Biochemist: The target is a response regulator receiver protein: MAGKSILLAEDEDGIATALDFLLRREGYRVQRVADGDTAWAALEETQPDLVVLDVMLPGRTGFDICQAIRRDPGLSGLRILMMTARGGEVERRKGLALGADAFLTKPFATADLLAQIRVLLGGEVDA

The starting minibinder is: SREEVEFKAVEYAKLFAQLYEIRMESLREGDKEMAEFARKLMFEVVARLKKFAKSVEDEEEARRLFLEYLRELLGEGVEEKMKILEPFLN

The predicted pose of the binder on its target:
Amino acid sequence: MAGKSILLAEDEDGIATALDFLLRREGYRVQRVADGDTAWAALEETQPDLVVLDVMLPGRTGFDICQAIRRDPGLSGLRILMMTARGGEVERRKGLALGADAFLTKPFATADLLAQIRVLLGGEVDA
Amino acid sequence: SREEVEFKAVEYAKLFAQLYEIRMESLREGDKEMAEFARKLMFEVVARLKKFAKSVEDEEEARRLFLEYLRELLGEGVEEKMKILEPFLN
């Protein structure tokens, strides 16, 4: 938990601020980005343990980034949790097919978000 | 266009609903700090929603679409949330 880094790619400042606060209180190191091109640059520079990735980003979309990550051998181990708007079953299936590790539909419970993150990052706590 | 206004209204409704869910979950769990943080952010969303609604040609339609989608997402309890929105919906 402590020391795990998360890139939060979300362009809605209210959501990003709330999630940043929550994740930092859980002990994660968080970097926030608000558009897809900045998200891509940050992924290459910092190589976080997990990216929490909104589908609807300005610039490169969350789908474009997800696909780019999975096509990049240097990022193949990166965990990807995608978020989408309500009614996004088509988006969920597309994201998973493109290689996302998990998917949440807004609005989601913070407990569900934290549980998914622990699953994606925390297999090491007591393997 | 009308499609663009609807898209934005839905985005605002989803943002507000997400913050509301965070607040209610926090209150249920006794997390007063997170609950108050979420409430502050909800108020900021209301301010941005007011700016958005005033920026479009059909302000009343934008308000209606937002409320329709908010009600769809949150169901019961919308009246309390509508009170929070009242200062710029009237």
């Amino acid at each position: 938990m402590a020391g795990k880094s998360i890139l939060l790619a979300e362009d809605e400042d209210g959501i990003a601020t709330a999630l940043d606060f929550l994740l930092r209180r859980e002990g994660y190191r968080v970097q926030r980005v608000a558009d897809g091109d900045t998200a891509w640059a940050a992924l290459e520079e910092t190589q976080p343990d997990l990216v929490v990735l909104d589908v609807m980003l300005p610039g490169r979309t969350g789908f474009d980034i997800c696909q780019a990550i999975r096509r990049d051998p240097g990022l193949s181990g990166l965990r990807i949790l995608m978020m989408t708007a309500r009614g996004g079953e088509v988006e969920r299936r597309k994201g998973l097919a493109l290689g996302a590790d998990a998917f949440l539909t807004k609005p989601f419970a913070t407990a569900d978000l934290l549980a998914q993150i622990r699953v994606l990052l925390g297999g090491e706590v007591d393997a | 266009s009308r499609e663009e206004v609807e898209f934005k209204a839905v985005e605002y409704a989803k943002l507000f609903a997400q913050l509301y869910e965070i607040r209610m979950e926090s209150l249920r769990e006794g997390d007063k700090e997170m609950a108050e943080f979420a409430r502050k952010l909800m108020f900021e969303v209301v301010a941005r929603l007011k700016k958005f609604a005033k920026s479009v040609e059909d302000e009343e339609e934008a308000r209606r679409l937002f409320l329709e989608y908010l009600r769809e997402l949150l169901g019961e309890g919308v009246e309390e949330k509508m009170k929070i929105l009242e200062p710029f919906l009237n």

Structural biologist: Every structure and outcome here is predicted, and none comes from measurement.

Biochemist: Binder F37, in helix 2, rests against target T17 and F21. Is the F37Q mutant a weaker or stronger partner?

Structural biologist: Weaker, by prediction, so the start remains the current lead. No reliable bound arrangement emerges. Polar glutamine probably covers that patch less well than an aromatic ring.

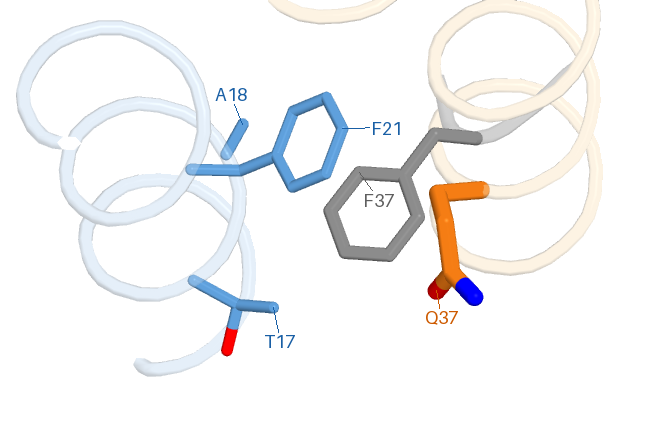
F37Q beside target T17, A18 and F21, with the old side chain gray, the new one orange and target residues blue. The close-ups each come from a single predicted structure, whose polar contacts are dashed; the discussion ignores those that don't recur across predictions.

Biochemist: Binder loop residue D31 forms a salt bridge with target R25, while M82 in binder helix 4 has no stable contact. Before I order D31N/M82A, does it hurt binding?

Structural biologist: Yes, predicted binding suffers badly, and the binder's placement becomes uncertain. Losing the charge pair could matter, but so could a disturbed fold from M82A.

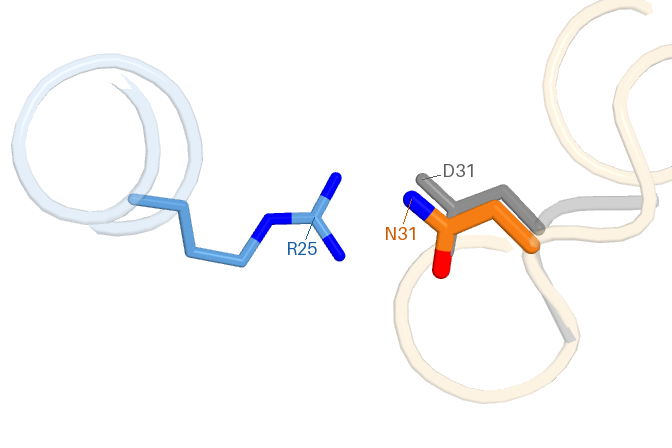
D31N overlaid on the earlier design's pose, near target R25.

Biochemist: In binder helix 1, L15 touches target E12, G14 and I15. Binder Q18 touches target I15, P107 and F108, hydrogen-bonding to the F108 backbone. What does L15R/Q18I do to the complex?

Structural biologist: It weakens the modelled complex greatly, leaving no trustworthy pose. Isoleucine's side chain cannot make that hydrogen bond, and arginine may crowd the surface; either could be responsible.

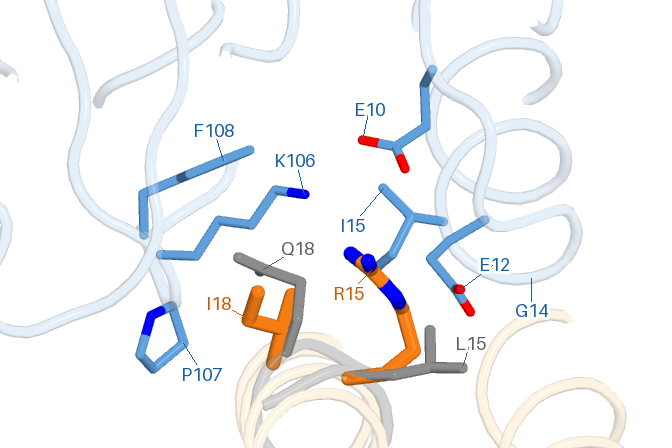
L15R/Q18I overlaid on the earlier pose, near target E12, G14, I15, P107 and F108.

Biochemist: Binder V10 has no lasting contact, and binder E11 sits near the like-charged target E12. Would V10F/E11K outcompete the current lead?

Structural biologist: Yes, the predictions suggest it would, and both swaps carry forward. Binder F10 lies against target A85 and R86, while K11 forms salt bridges to target D11 and E12. Binder K14 also now meets target K106, despite their shared charge. Added packing and repulsion turned into attraction may both contribute.

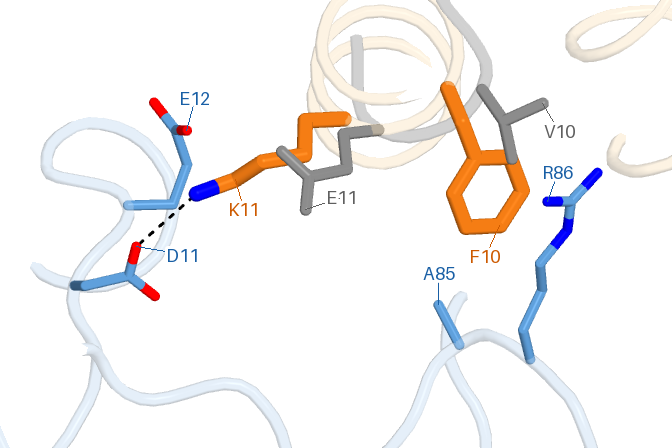
V10F/E11K with target D11, E12, A85 and R86.

Biochemist: Binder E33 touches target F21 and pairs with target R25. Does E33L make a weaker or stronger partner?

Structural biologist: Weaker, as computed. Leucine keeps the F21 contact, so the lost salt bridge is the likely cost.

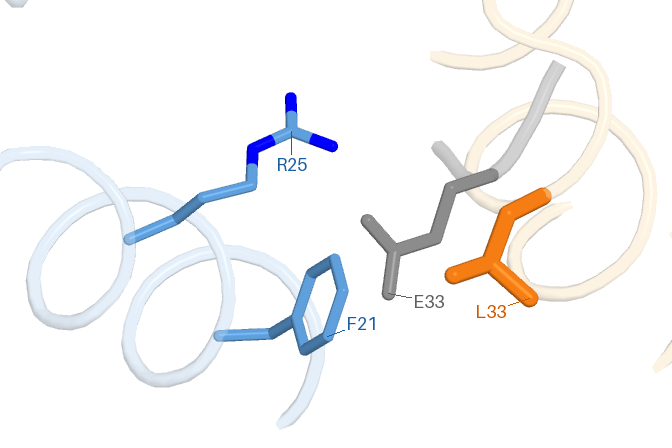
E33L with target F21 and R25.

Biochemist: Binder F10 covers target A85 and R86, and binder M34 meets target F21. Would F10Q/M34F hurt binding?

Structural biologist: Yes, binding is expected to suffer. Binder F34 reaches target A18, F21 and L22, but Q10 holds no steady contact. Losing the ring at position 10 may outweigh any gain, or F34 may fit poorly.

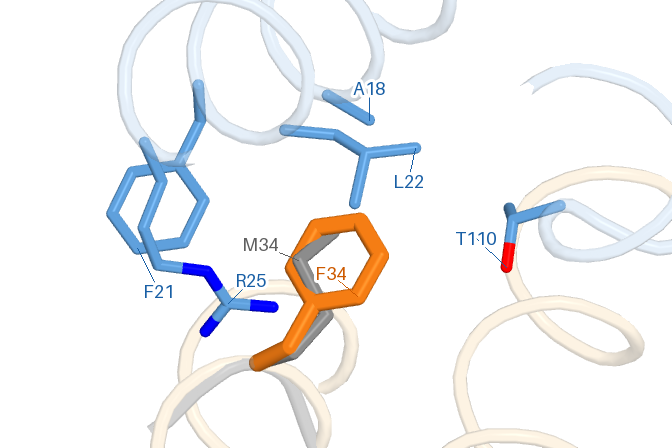
M34F among target A18, F21, L22 and R25.

Biochemist: Binder L41, in helix 2, sits against target T17 and A18. What does L41V do to the strength of the complex?

Structural biologist: It lowers the predicted strength. Valine touches target G14 instead, and seems too short to fill leucine's place.

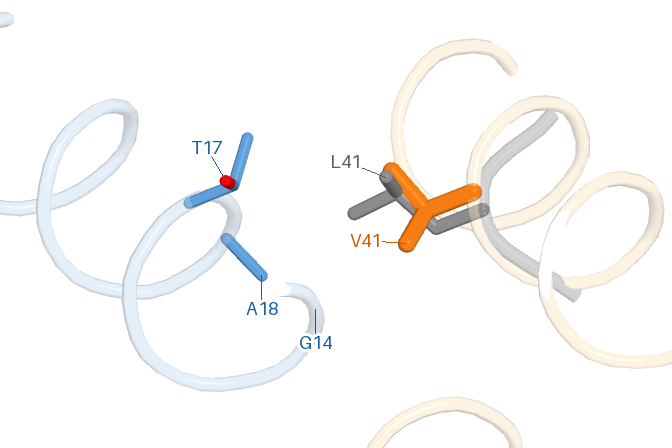
L41V with target G14, T17 and A18.

Biochemist: Binder Y69, in helix 3, just grazes target R86. Would Y69F beat the current lead?

Structural biologist: Plausibly not; they are computed to be evenly matched, so tyrosine stays. Phenylalanine has no persistent contact, suggesting the hydroxyl adds little.

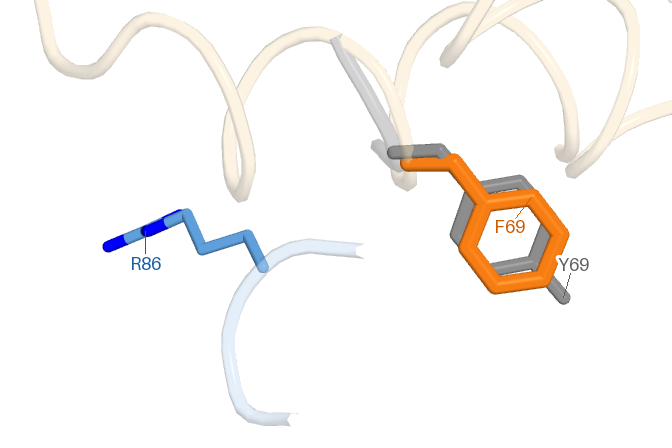
Y69F near target R86.

Biochemist: Binder F7 leans on target M56, and binder K11 bridges to target D11 and E12. Is F7L/K11F weaker or stronger?

Structural biologist: Much weaker in the predictions, with no dependable placement. Exchanging a positive charge for an oily ring beside acidic residues probably hurts, and shrinking F7 may add to that.

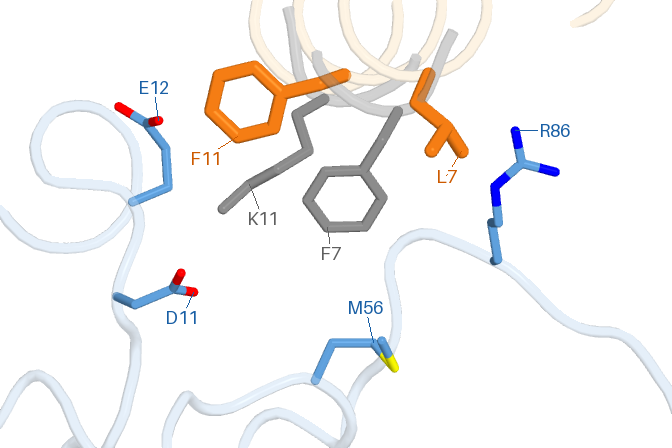
F7L/K11F with target D11, E12, M56 and R86.

Biochemist: Binder M34 lies against target F21. Before M34D goes on the order sheet, does it hurt binding?

Structural biologist: Yes, modelled binding drops sharply, and no convincing pose remains. Aspartate is short and charged, so burying it against an aromatic ring is probably costly.

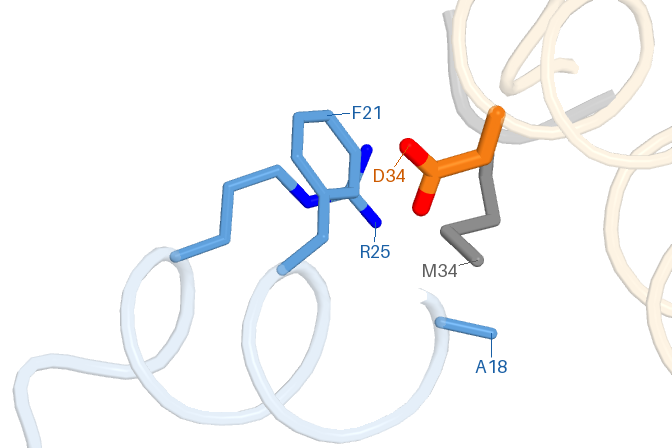
M34D overlaid on the earlier pose, near target A18, F21 and R25.

Biochemist: Binder F10 contacts target A85 and R86, and binder L41 contacts target T17 and A18. How does F10L/L41M affect the complex?

Structural biologist: It is predicted to weaken it severely, leaving the new contacts uncertain. Both swaps stay hydrophobic, so shape probably matters at one or both sites.

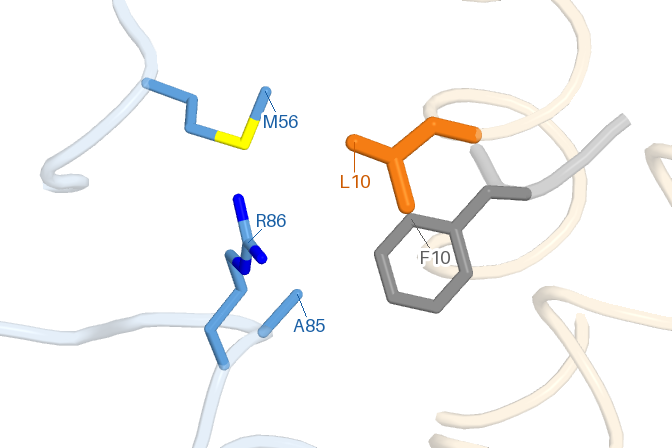
F10L with target M56, A85 and R86.

Biochemist: Binder E21 touches target P107, and binder F37 covers target T17 and F21. Would E21R/F37R outcompete the current lead?

Structural biologist: No, it is expected to lose by a wide margin, and cannot be placed reliably. Arginine at 37 may suit that patch as poorly as glutamine, though the charge reversal at 21 could also contribute.

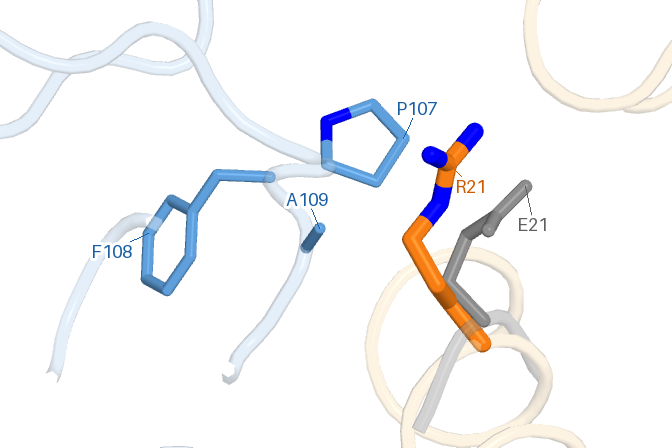
E21R with target P107, F108 and A109.

Biochemist: Binder K14 touches target A85 and the similarly positive K106. Is K14E a weaker or stronger partner?

Structural biologist: Stronger, by prediction, and it becomes the current lead. Glutamate contacts target I15, A85 and K106, forming a salt bridge with that lysine. Relief of the repulsion between lysines plausibly outweighs sitting near acidic target D54 and losing binder K11's bridge to target E12.

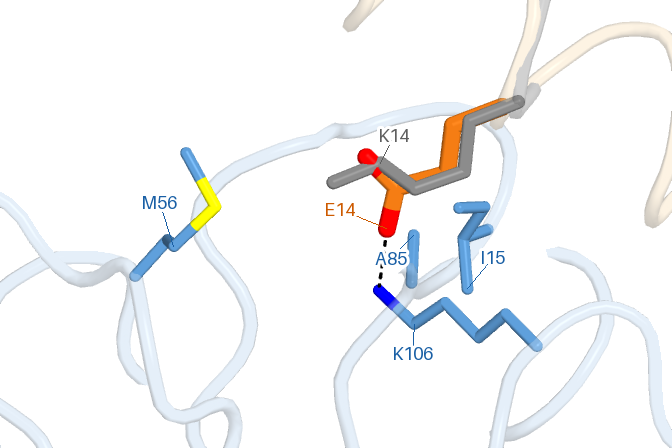
K14E with target I15, M56, A85 and K106.

Biochemist: Binder E14 now has that bridge to target K106, and binder L74 brushes target P107. Does E14Q/L74V hurt binding?

Structural biologist: No, it is computed to be essentially neutral, and the current lead stays. Binder Q14 still touches target K106, while V74 has no regular contact. Removing the positive charge at 14 may therefore matter more than making a salt bridge.

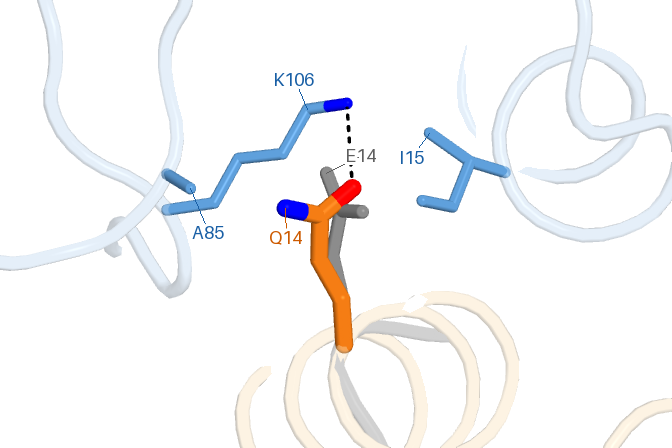
E14Q with target I15, A85 and K106.

Biochemist: Binder L15 presses against target E12, G14 and I15, and binder L73 currently meets target P107. What does L15G/L73F do to the complex?

Structural biologist: It strengthens the modelled complex, so both swaps are kept. Glycine only skims target E12 and I15, and binder F73 meets target A85. Binder F10 gains target M56, and binder K11 gains a bridge to target E10 and a hydrogen bond to the M56 backbone. Binder A17 loses target P107. Less bulk at 15 may let helix 1 settle better, though neither swap is tested alone.

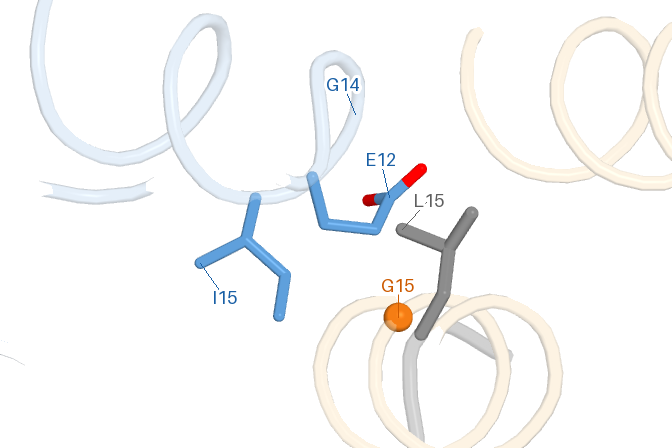
L15G with target E12, G14 and I15.

Biochemist: Binder F16 has no consistent target contact, and binder F73 touches target A85. Would F16L/F73L outcompete the current lead?

Structural biologist: Yes, it is predicted to, and it takes over. Binder L16 still lacks a steady contact and L73 keeps target A85, so the contacts don't explain the gain. Position 73 apparently needs no ring.

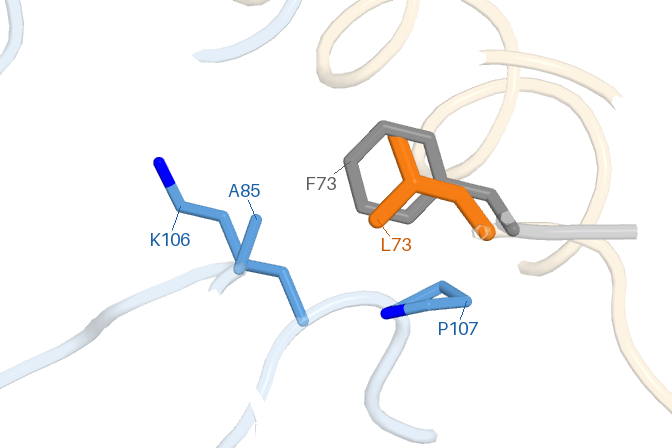
F73L with target A85, K106 and P107.

Biochemist: Binder E14 touches target A85 and bridges to K106. Binder E25 lies against target A109 and T110, hydrogen-bonding to T110's side chain and the backbone of T110 and A111. Is E14P/E25D weaker or stronger?

Structural biologist: Weaker, as modelled. Proline retains only target A85, and aspartate only the bonds to target T110. Despite some new packing elsewhere, binder F10 loses target A85, and binder K11 loses bridges to target E10 and D54. Proline may distort helix 1, and aspartate may lack the reach.

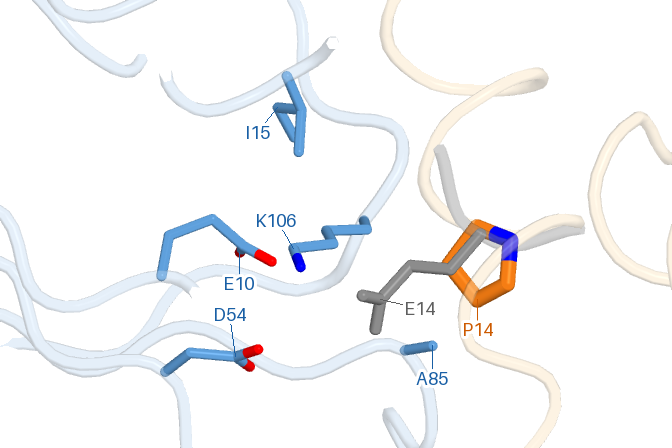
E14P with target E10, D54, A85 and K106.

Biochemist: Binder E14 and E33 pair with target K106 and R25, respectively. Before I order E14V/E33Y, does it hurt binding?

Structural biologist: No, predicted binding is about the same, and the current lead holds. Both bridges disappear, but valine touches target A85 and K106, and tyrosine touches target F21. Removing a negative charge near target E10 and D54 might compensate, or tyrosine might pack better than leucine at 33.

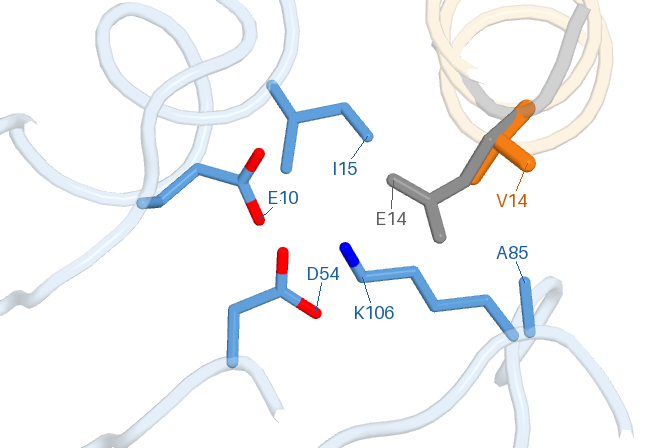
E14V with target E10, D54, A85 and K106.

Biochemist: Binder G15 hardly reaches target E12 and I15, and binder E21 rests on target P107. What does G15L/E21K do to the strength of the complex?

Structural biologist: The computed strength falls steeply, despite added contacts. Leucine regains target E12, G14 and I15, while lysine lies along target P107, F108 and A109 and hydrogen-bonds to the P107 backbone. Binder A17 and L73 also reach P107. However, binder F10 loses target M56, and binder K11 loses its bridges to target E10 and D54. Bulk at 15 may shift the helix, though E21K could share the blame.

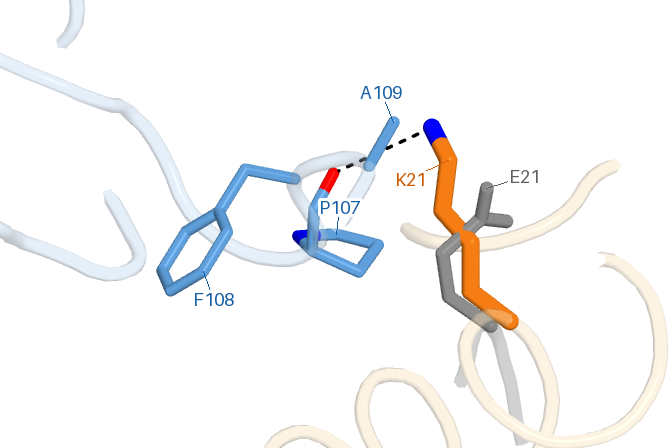
E21K with target P107, F108 and A109.

Biochemist: Which design ranks best overall?

Structural biologist: The one carrying V10F/E11K/K14E/L15G/F16L. It is predicted to bind far better than the start, with a confidently modelled interface. Its sequence is: SREEVEFKAFKYAEGLAQLYEIRMESLREGDKEMAEFARKLMFEVVARLKKFAKSVEDEEEARRLFLEYLRELLGEGVEEKMKILEPFLN

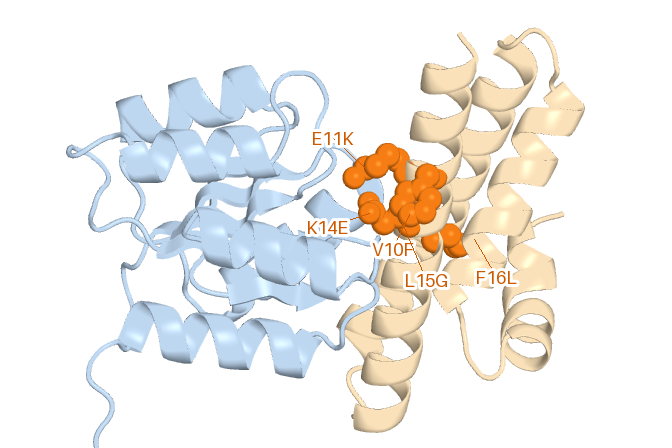
The final complex, with the target pale blue, the binder pale orange and side chains that differ from the start as orange spheres.

Biochemist: So what does this target want from a binder?

Structural biologist: Along binder helix 1, the predictions favor aromatic rings at 7 and 10 against the target surface around M56, A85 and R86, and lysine at 11 facing acidic target E10, D11 and D54. They prefer an acidic or neutral residue at 14 beside target K106, and minimal bulk at 15. Binder Q18 and E25 supply hydrogen bonds to the target backbone at F108, T110 and A111. Most of these preferences are inferred from paired swaps.

In binder helix 2, they favor hydrophobic M34, F37 and L41 over target T17, A18 and F21. Charge pairs flank that patch: binder E33 and loop residue D31 with target R25, and binder R48 with target E12 and D13.

On the binder, they argue against aspartate at 34, polar residues at 37, a shorter side chain at 41 and lysine at 14. Less certainly, they also disfavor proline at 14, positive charge at 21 and a shorter acid at 25.